# Tuning a nanobody against a winged helix-turn-helix protein

The target is a winged helix-turn-helix domain-containing protein from Aeromonas, and the sequence used here may cover just one domain of it.

Target sequence: MSNKNYKIAEDIIFSAAIFKLSKGERDIKLSNKEAELLEMLCDEAGSVIARGKLQETLWPNQDNTDTNLNRQILSLRRKLESIGLLDAIDTIPRVGYIFCAPVEISGEEEETVATDNIMPTPASMPQPRRQYSRRRYDQ

The binder is a 113-residue nanobody that starts as: DVQLVESGGGLVQPGGSLRLSCAASESKSTLRNMAWYRQGPGEQRELVAVITIWGLLYYADSVKGRFTISRDNAKNMVYLLMSNLRPEDTAVYYCNRLSGEPWGQGTQVTVSS

Structure prediction before any mutation:
């Protein structure tokens, strides 16, 4: 589970490591699989994710995972709706799913570019800095 | 119940442009997540572009950089601007909700010399 926090549609925080959705004072707990599923959807927000990719990641080395995926999508969709996020997961029939809400990712991982978009996009070419950081401060 | 009417198709030469329109004739409510699909001769219908109610955009790889989806919520309209058209873009184009039903008649785009 990553240490990423996802800001969804401006006012919902998904804290992946602790399996939690928050909006203001409301908190909703996610199951382990719901959190993994939501993390995958948020990492690919605005892109179609194939059913097979979701199934292979969430239930590696298992067959016949269609029912598992359908159940997790329904449960996750209901929890998102209960915190006020409607239309966030849409189904592309016979293909997969798309996360339709904007997502900003925060956490410790991003140093190269403060993304201004809801998804990471390679809009700028990397400018590798030689040896700027060998030693970090804890400030 | 929402009726969606596609228009703007036609015959165009390779490299040309067309703008497709999608109108919601009966709905009083704002359109939700919307998409353009297309179906070429002998092919299955495929997703071309999506615009969400938050303005997030998706494009199929085959049309990235050439097609632009947009919406006008005040007019309940969705558009697809197609540029640098190729013969393989020949298809009937449909707009719809992401759920995909019911389908309208679509609008024919033919790219040919």
């Amino acid at each position: 589970m990553s240490n990423k926090n996802y800001k969804i549609a401006e006012d919902i925080i998904f804290s992946a490591a602790i399996f939690k959705l928050s909006k203001g004072e409301r908190d909703i707990k996610l199951s382990n699989k719901e959190a993994e599923l939501l993390e995958m959807l948020c990492d690919e927000a605005g892109s179609v994710i194939a059913r097979g990719k979701l199934q292979e990641t969430l239930w590696p080395n298992q067959d016949n995972t269609d029912t598992n995926l359908n159940r997790q999508i329904l449960s996750l969709r209901r929890k998102l709706e209960s915190i006020g996020l409607l239309d966030a997961i849409d189904t592309i029939p016979r293909v997969g799913y798309i996360f339709c809400a904007p997502v900003e990712i925060s956490g410790e991982e991003e140093e190269t570019v403060a993304t201004d978009n809801i998804m990471p996009t390679p809009a700028s070419m990397p400018q590798p800095r030689r040896q700027y950081s060998r030693r970090r401060y804890d400030q | 119940d929402v009726q969606l009417v596609e228009s703007g198709g036609g015959l165009v030469q390779p490299g040309g442009s067309l703008r497709l329109s999608c109108a919601a004739s009966e709905s009083k409510s704002t359109l939700r997540n919307m998409a353009w699909y297309r179906q070429g001769p002998g092919e299955q219908r495929e997703l071309v572009a999506v615009i969400t109610i938050w303005g997030l955009l998706y494009y199929a790889d085959s049309v990235k950089g050439r097609f632009t989806i947009s919406r006008d919520n005040a007019k309940n309209m969705v558009y697809l601007l197609m540029s640098n058209l190729r013969p393989e873009d020949t298809a009937v184009y449909y707009c719809n909700r992401l759920s995909g039903e019911p389908w309208g008649q679509g609008t024919q785009v033919t790219v040919s010399s």

The site on the target combines the strand residues Asp90, Thr91, Ile92 and Ile98 with loop residues: Gly46, Val48, Leu85 through Ala88, Pro93, Arg94, and Cys100 through Pro102. Numbering runs sequentially along each chain, without an antibody scheme.

In the starting nanobody, Arg32 and Asn33 of CDR1, the first binding loop, make polar contacts with the target's aspartates. Thr52, Trp54, Leu56 and Tyr58 of CDR2 lie against the target's loops, framework Leu47 meets target Ile92, and Leu98 of CDR3 rests on target Asp90.

Each candidate adds mutations to the baseline, the best design so far. All structures, gains, losses and ties described here are computational estimates, not measurements.

## Candidate 1

Should Asn33 to Tyr and Tyr58 to Phe go into the affinity-maturation round? No; together they are predicted to undermine binding.

In the baseline, Asn33 hydrogen-bonds to target Asp90 and the backbone of target Asp87, while Tyr58 leans on target Val48. The variant cannot be placed reliably. A bulky ring may fit poorly in the asparagine's polar niche, but the two mutations cannot be judged separately.

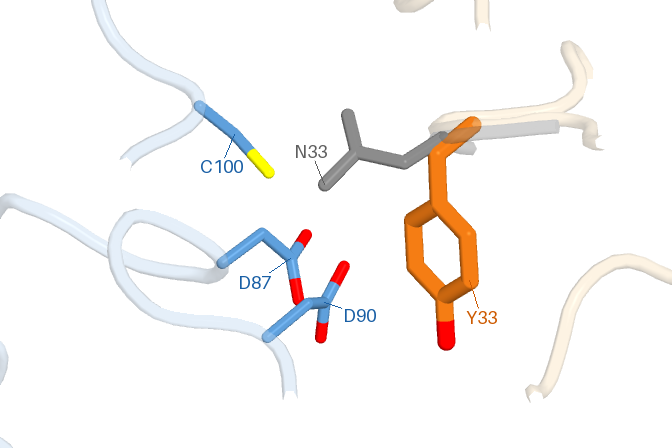
Asn33 to Tyr laid onto the earlier pose near target Asp87, Asp90 and Cys100, with the old side chain gray, the new one orange and target residues blue. Only one of the repeated predictions is pictured each time, with dashes for its possible hydrogen bonds; only those that persist from model to model count as bonds in the text.

## Candidate 2

Would the Tyr58 to Trp variant outcompete the baseline for the target? Yes, it is predicted to, and it becomes the new baseline.

Where the tyrosine touches only target Val48, the tryptophan spreads across Gly46, Ser47 and Val48. Binder Leu56 also gains target Pro102, and binder Leu98 gains target Ile92. The larger ring probably helps by covering more of the loop.

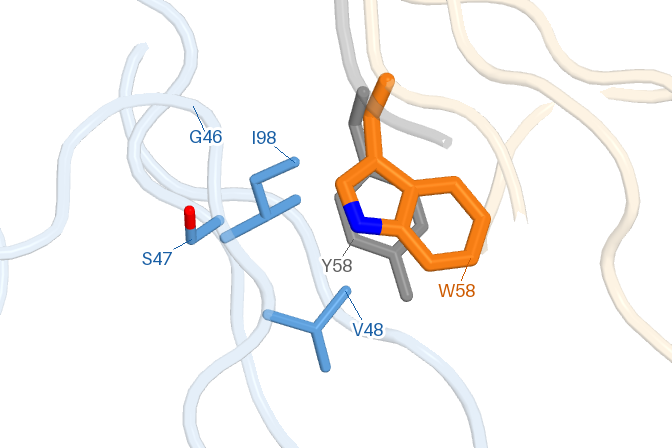
Tyr58 to Trp beside target Gly46, Ser47, Val48 and Ile98.

## Candidate 3

Is Trp54 to Ile a gain, a loss or a wash? It is a large predicted loss.

This CDR2 tryptophan spans two target loops, touching Leu85, Asp87 and Ala88 in one and Cys100 through Pro102 in the other. With isoleucine, no dependable complex emerges. A short, branched side chain is presumably unable to bridge the loops as a broad ring does.

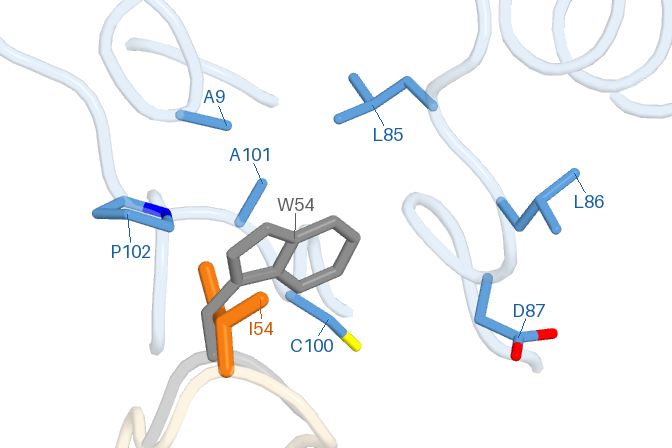
Trp54 to Ile laid onto the earlier pose among target Leu85, Asp87, Cys100 and Pro102.

## Candidate 4

With Thr52 to Phe and Trp54 to Tyr, does the binder become less sticky toward the target? No, it is predicted to be about equally sticky, and the baseline stays.

Position 52 gives up a hydrogen bond to the backbone of target Cys100 and lays a ring against target Ile98 and Cys100. Tyr54 keeps most of the tryptophan's contacts and bonds to the backbone of target Leu86. The binder shifts, bringing its Trp58 onto target Ile92 but drawing its Asn33 off Cys100 and its Leu56 off Ala101 and Pro102. These exchanges may simply cancel.

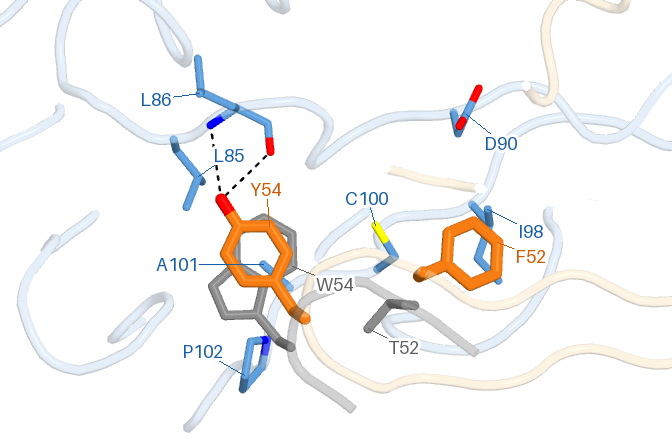
Thr52 to Phe and Trp54 to Tyr with target Leu86, Ile98, Cys100 and Pro102.

## Candidate 5

Does Ser99 to Asn belong in the next round of maturation? Not on this baseline, where it sharply weakens predicted binding.

Ser99 in CDR3 only grazes target Thr91 and Pro93, and the variant has no trustworthy placement. The longer amide may lack room as the binder currently sits, though the contacts do not establish this.

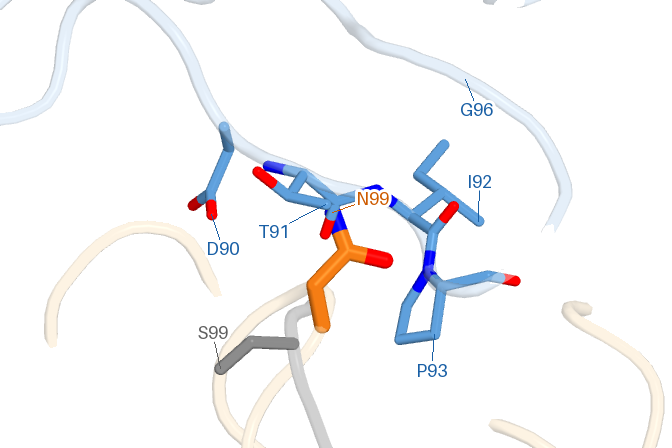
Ser99 to Asn laid onto the earlier pose near target Asp90, Thr91 and Pro93.

## Candidate 6

Would the Leu56 to Trp variant beat the baseline to the target? No, it is expected to lose by a wide margin.

Leu56 in CDR2 fits against target Cys100, Ala101 and Pro102. With tryptophan there, the binding arrangement becomes uncertain. The ring that suits position 58 probably crowds this spot.

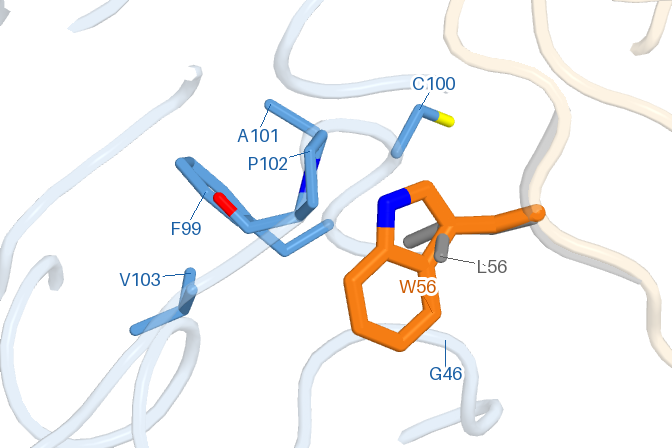
Leu56 to Trp laid onto the earlier pose beside target Gly46 and Cys100 through Pro102.

## Candidate 7

What about Trp54 to Tyr with Ser99 to Asn: gain, loss or wash? The pair is a predicted loss.

The mutations replace the tryptophan between the target's loops and the serine near target Thr91, and the new contacts cannot be read with confidence. The setback is smaller than with Asn99 alone, hinting that Tyr54 softens it.

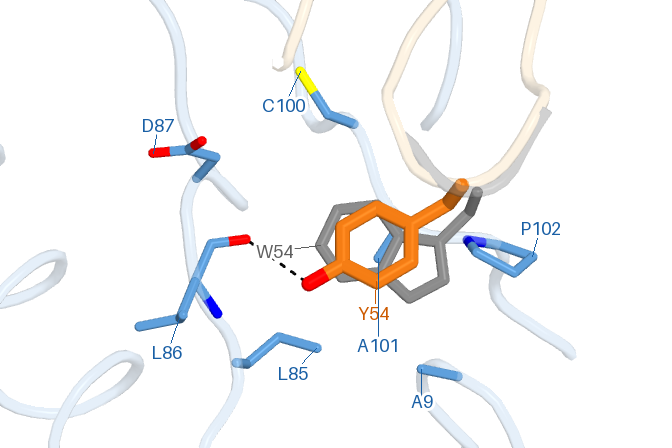
Trp54 to Tyr among target Leu85, Leu86, Cys100 and Pro102.

## Candidate 8

Does Leu98 to Phe make the binder less sticky? Yes, it is predicted to be far less sticky.

Binder Leu98 lies against the strand carrying target Asp90 and Ile92. Phenylalanine is also hydrophobic, yet it yields no convincing complex. Its rigid, flat ring may be a poor match for the space.

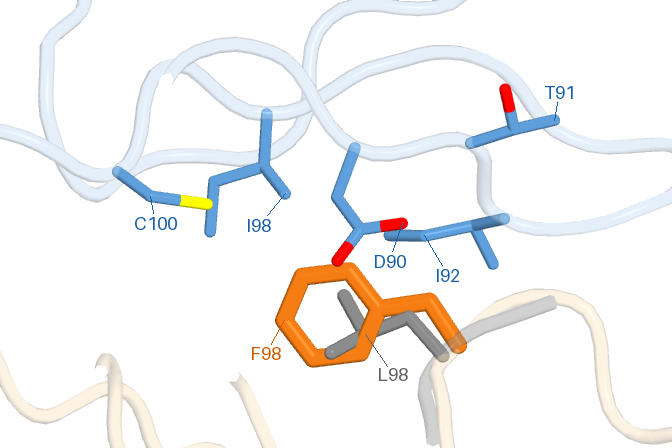
Leu98 to Phe laid onto the earlier pose by target Asp90, Thr91 and Ile92.

## Candidate 9

Should Leu98 to Gly be carried forward? No; it severely undermines modelled binding.

Glycine removes the side chain that meets target Asp90 and Ile92, and the binder finds no clear seat. Lost packing and a floppier CDR3 are both plausible causes.

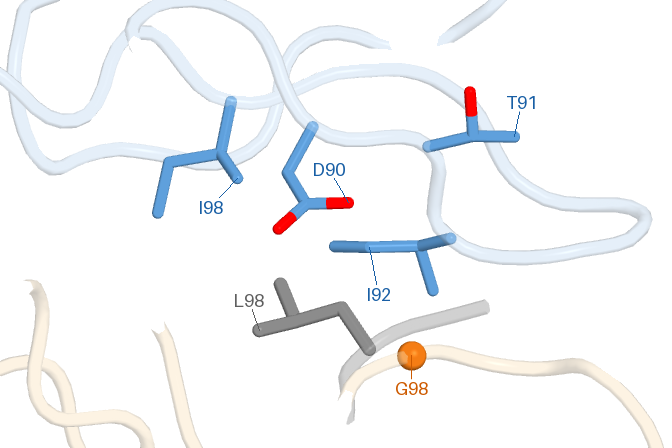
Leu98 to Gly laid onto the earlier pose by target Asp90, Thr91 and Ile92.

## Candidate 10

Would a variant with Thr52 to Phe and Ser99 to Asn outcompete the baseline? Yes, the prediction is that it would, and both mutations join Trp58 in the baseline.

Phe52 again trades the threonine's hydrogen bond for ring contact with target Ile98 and Cys100. The binder shifts, with the same gains and losses at its Trp58, Asn33 and Leu56 as in candidate 4. Asn99 now hydrogen-bonds to target Asp90 and the backbone of Thr91, a strand the serine hardly reached.

Asn99 alone is strongly unfavorable, so its value depends on its company. Phe52 may reseat the binder so that the amide can meet its partners.

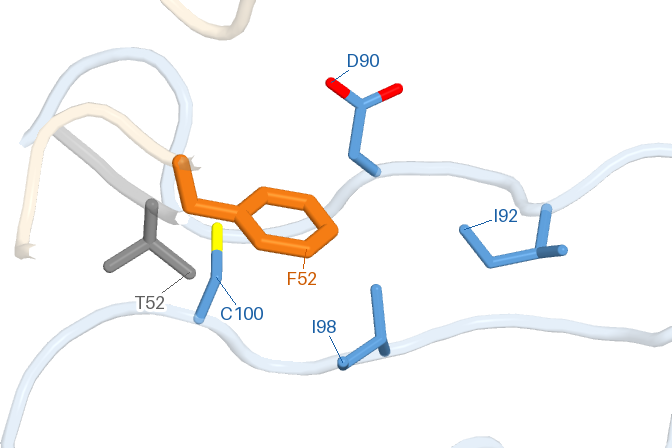
Thr52 to Phe with target Asp90, Ile92, Ile98 and Cys100.

## Candidate 11

Is Leu98 to Gln a gain, a loss or neither? It is a large computed loss.

Glutamine keeps the leucine's contact with target Asp90 and adds a hydrogen bond to the backbone of target Thr91. However, the binder moves, and its Asn99 loses its own bond to that backbone. One bond merely replaces another, perhaps with the added cost of stripping water from a polar group.

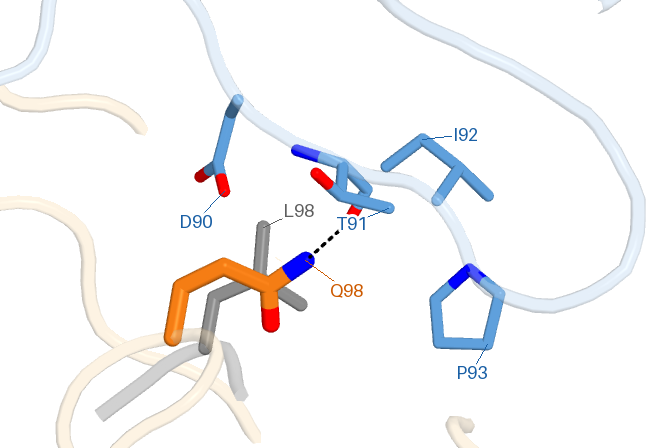
Leu98 to Gln beside target Asp90 through Pro93.

## Candidate 12

With Asn33 to Ser, does the binder hold the target less tightly? Yes, its predicted grip is much weaker.

Serine keeps the hydrogen bond to target Asp90 but drops the one to the backbone of Asp87. As the binder shifts, its Asn99 also lets go of Asp90, although its Phe52 picks up Asp90 and Ile92. The longer asparagine seems needed to link both target aspartates.

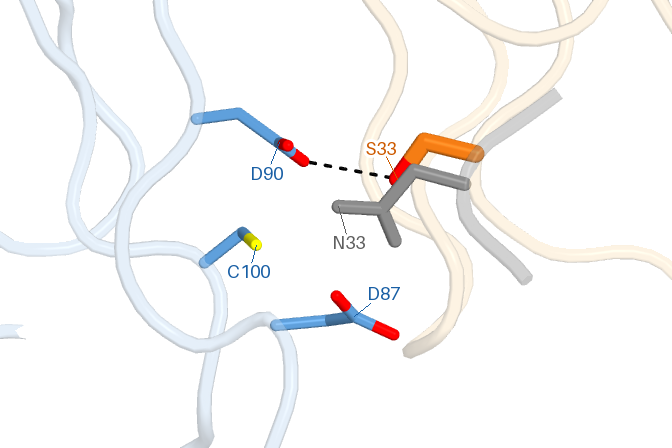
Asn33 to Ser with target Asp87, Asp90 and Cys100.

## Candidate 13

Should Arg97 to Ala and Leu98 to Ile enter the maturation round? No; they are predicted to damage binding badly.

Neither arginine nor alanine at binder position 97 touches the target steadily, and the new isoleucine still meets target Asp90. Yet the binder shifts, and its Asn99 loses its bonds to target Asp90 and Thr91. Either mutation could be disturbing the shape of CDR3.

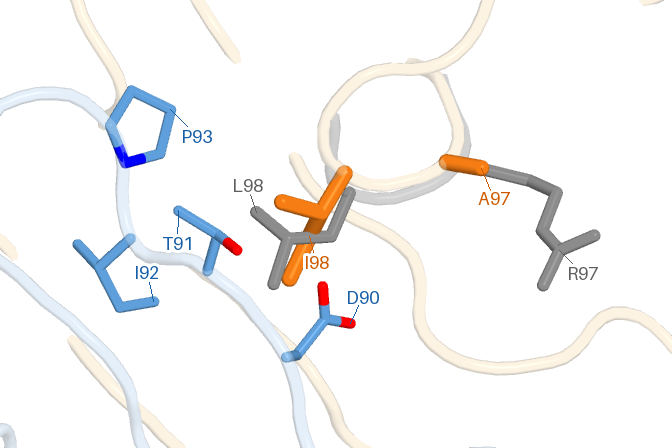
Arg97 to Ala and Leu98 to Ile near target Asp90 through Pro93, with the old binder laid onto the new pose.

## Candidate 14

Would Leu98 to Ile alone win against the baseline? No, it is expected to lose.

Contact with target Asp90 persists, and the shifted binder brings its Leu47 onto target Pro93 and its Phe52 onto Asp90. Binder Asn99 again loses its hydrogen bonds, suggesting that branching next to the backbone displaces this neighbor. The milder loss compared with candidate 13 implies that Ala97 does harm of its own there.

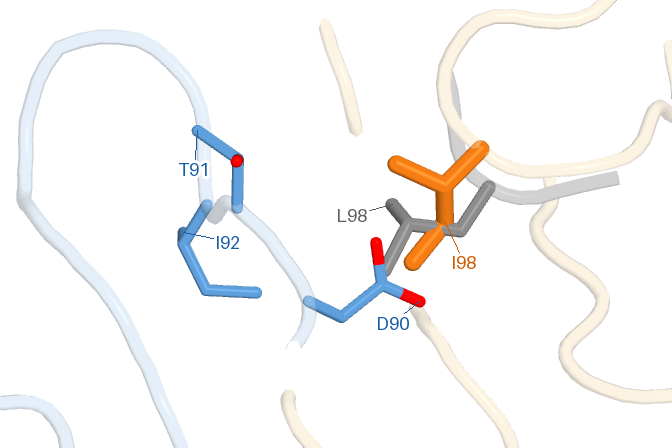
Leu98 to Ile beside target Asp90, Thr91 and Ile92.

## Candidate 15

How does Arg97 to Asp come out: gain, loss or wash? It comes out as a heavy predicted loss.

Position 97 still makes no lasting target contact, but binder Asn99 loses its bonds to target Asp90 and Thr91. New contacts from the binder's Phe52, Ile53 and Trp54 do not compensate. Arginine may support the conformation of CDR3, and a negative charge may also be unwelcome near the target's aspartates.

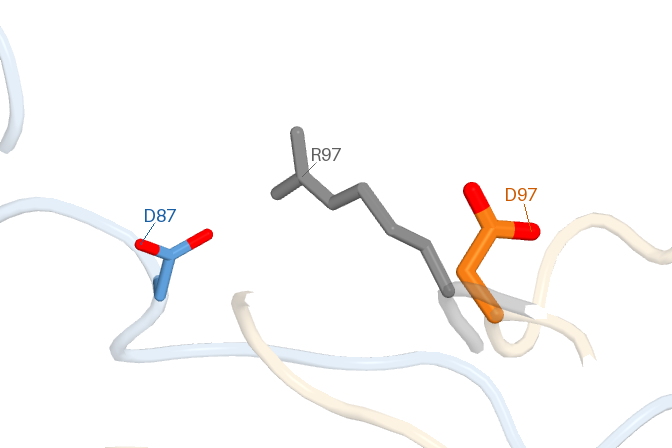
Arg97 to Asp, shown with target Asp87.

## Candidate 16

Now that Phe52 and Asn99 are present, does Leu98 to Phe make the binder less sticky? Yes, predicted binding again falls steeply.

The leucine rests on target Asp90 in this baseline, whereas the ring leaves the complex poorly defined. The same result in two backgrounds suggests a persistent limit on shape.

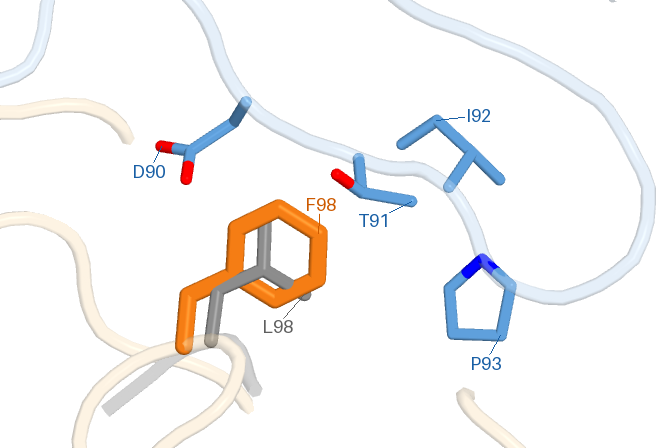
Leu98 to Phe near target Asp90 through Pro93.

## Candidate 17

Are Arg97 to Lys and Asn99 to Tyr worth taking into maturation? No; together they greatly reduce predicted binding.

Tyr99 preserves the asparagine's bonding partners, adds a bond to the side chain of target Thr91, and presses against target Asp90 and Thr91. Lys97, like the arginine, has no stable contact. Binder Phe52 gains packing with target Asp90, while binder Arg32 loses packing with target Asp87. These contacts do not readily explain so large a drop, and neither mutation can be singled out.

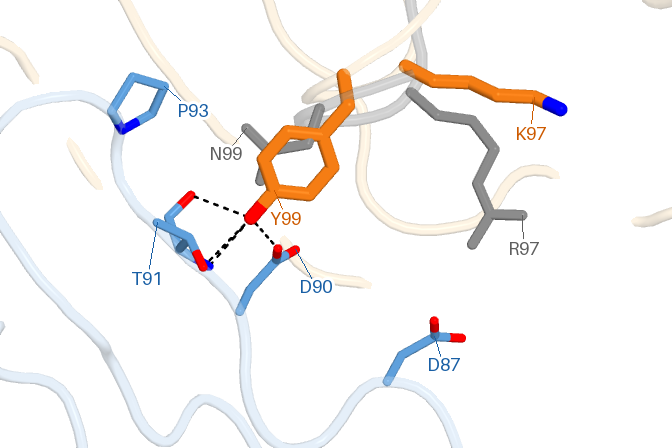
Arg97 to Lys and Asn99 to Tyr with target Asp87, Asp90, Thr91 and Pro93.

## Candidate 18

Would Trp54 to Tyr by itself outcompete the baseline? Yes, it is predicted to, and the mutation is kept.

Tyrosine retains the tryptophan's contacts with target Leu85 and Cys100 through Pro102, adds Leu86 and Ala88, and hydrogen-bonds to the Leu86 backbone. Binder Leu56 also reaches target Ile98. The slimmer ring probably settles better between the loops, with a hydroxyl suited to the exposed backbone.

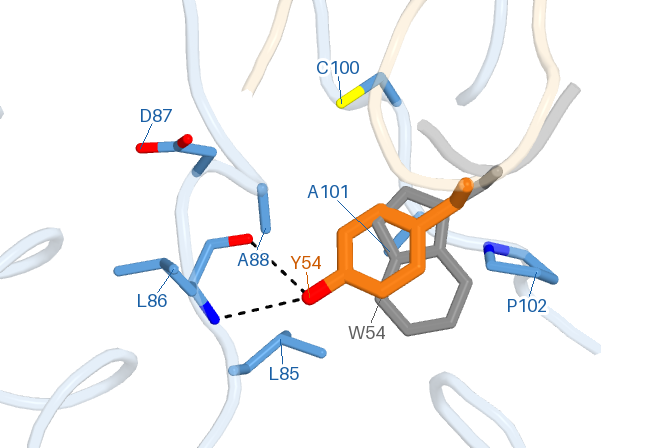
Trp54 to Tyr between target Leu85 through Ala88 and Cys100 through Pro102.

## What the target wants from a binder

The best design is candidate 18, which carries Thr52 to Phe, Trp54 to Tyr, Tyr58 to Trp and Ser99 to Asn. It is predicted to bind far better than the starting nanobody, with a confidently modelled interface.

Final sequence: DVQLVESGGGLVQPGGSLRLSCAASESKSTLRNMAWYRQGPGEQRELVAVIFIYGLLWYADSVKGRFTISRDNAKNMVYLLMSNLRPEDTAVYYCNRLNGEPWGQGTQVTVSS

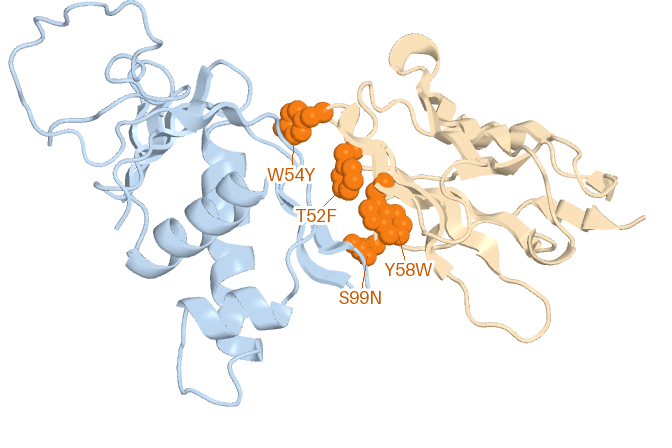
The final complex, with the target pale blue, the binder pale orange and the side chains that differ from the start as orange spheres.

In CDR2, the predictions favor aromatic rings sized to their places. Phe52 covers target Ile98 and Cys100, and Tyr54 bridges two target loops while bonding to the Leu86 backbone. Trp58, first seen on the loop around target Val48, ends up joining binder Leu47 against target Ile92. Between these rings, position 56 does better with leucine than tryptophan.

Around the target's aspartates, the favored design has well-placed polar groups. Binder Arg32 forms a salt bridge with Asp87, binder Asn33 links the Asp87 backbone to Asp90, and binder Asn99 links Asp90 to the Thr91 backbone. Asn99 pays off only in designs that also carry Phe52, so the two are best introduced together.

The predictions argue against trading the binder's ring at 54 for isoleucine, shortening its Asn33, or replacing its Leu98, where every substitute tried fares worse. They also favor keeping binder Arg97 despite its lack of steady contact, possibly because it helps hold Asn99 against the target's strand.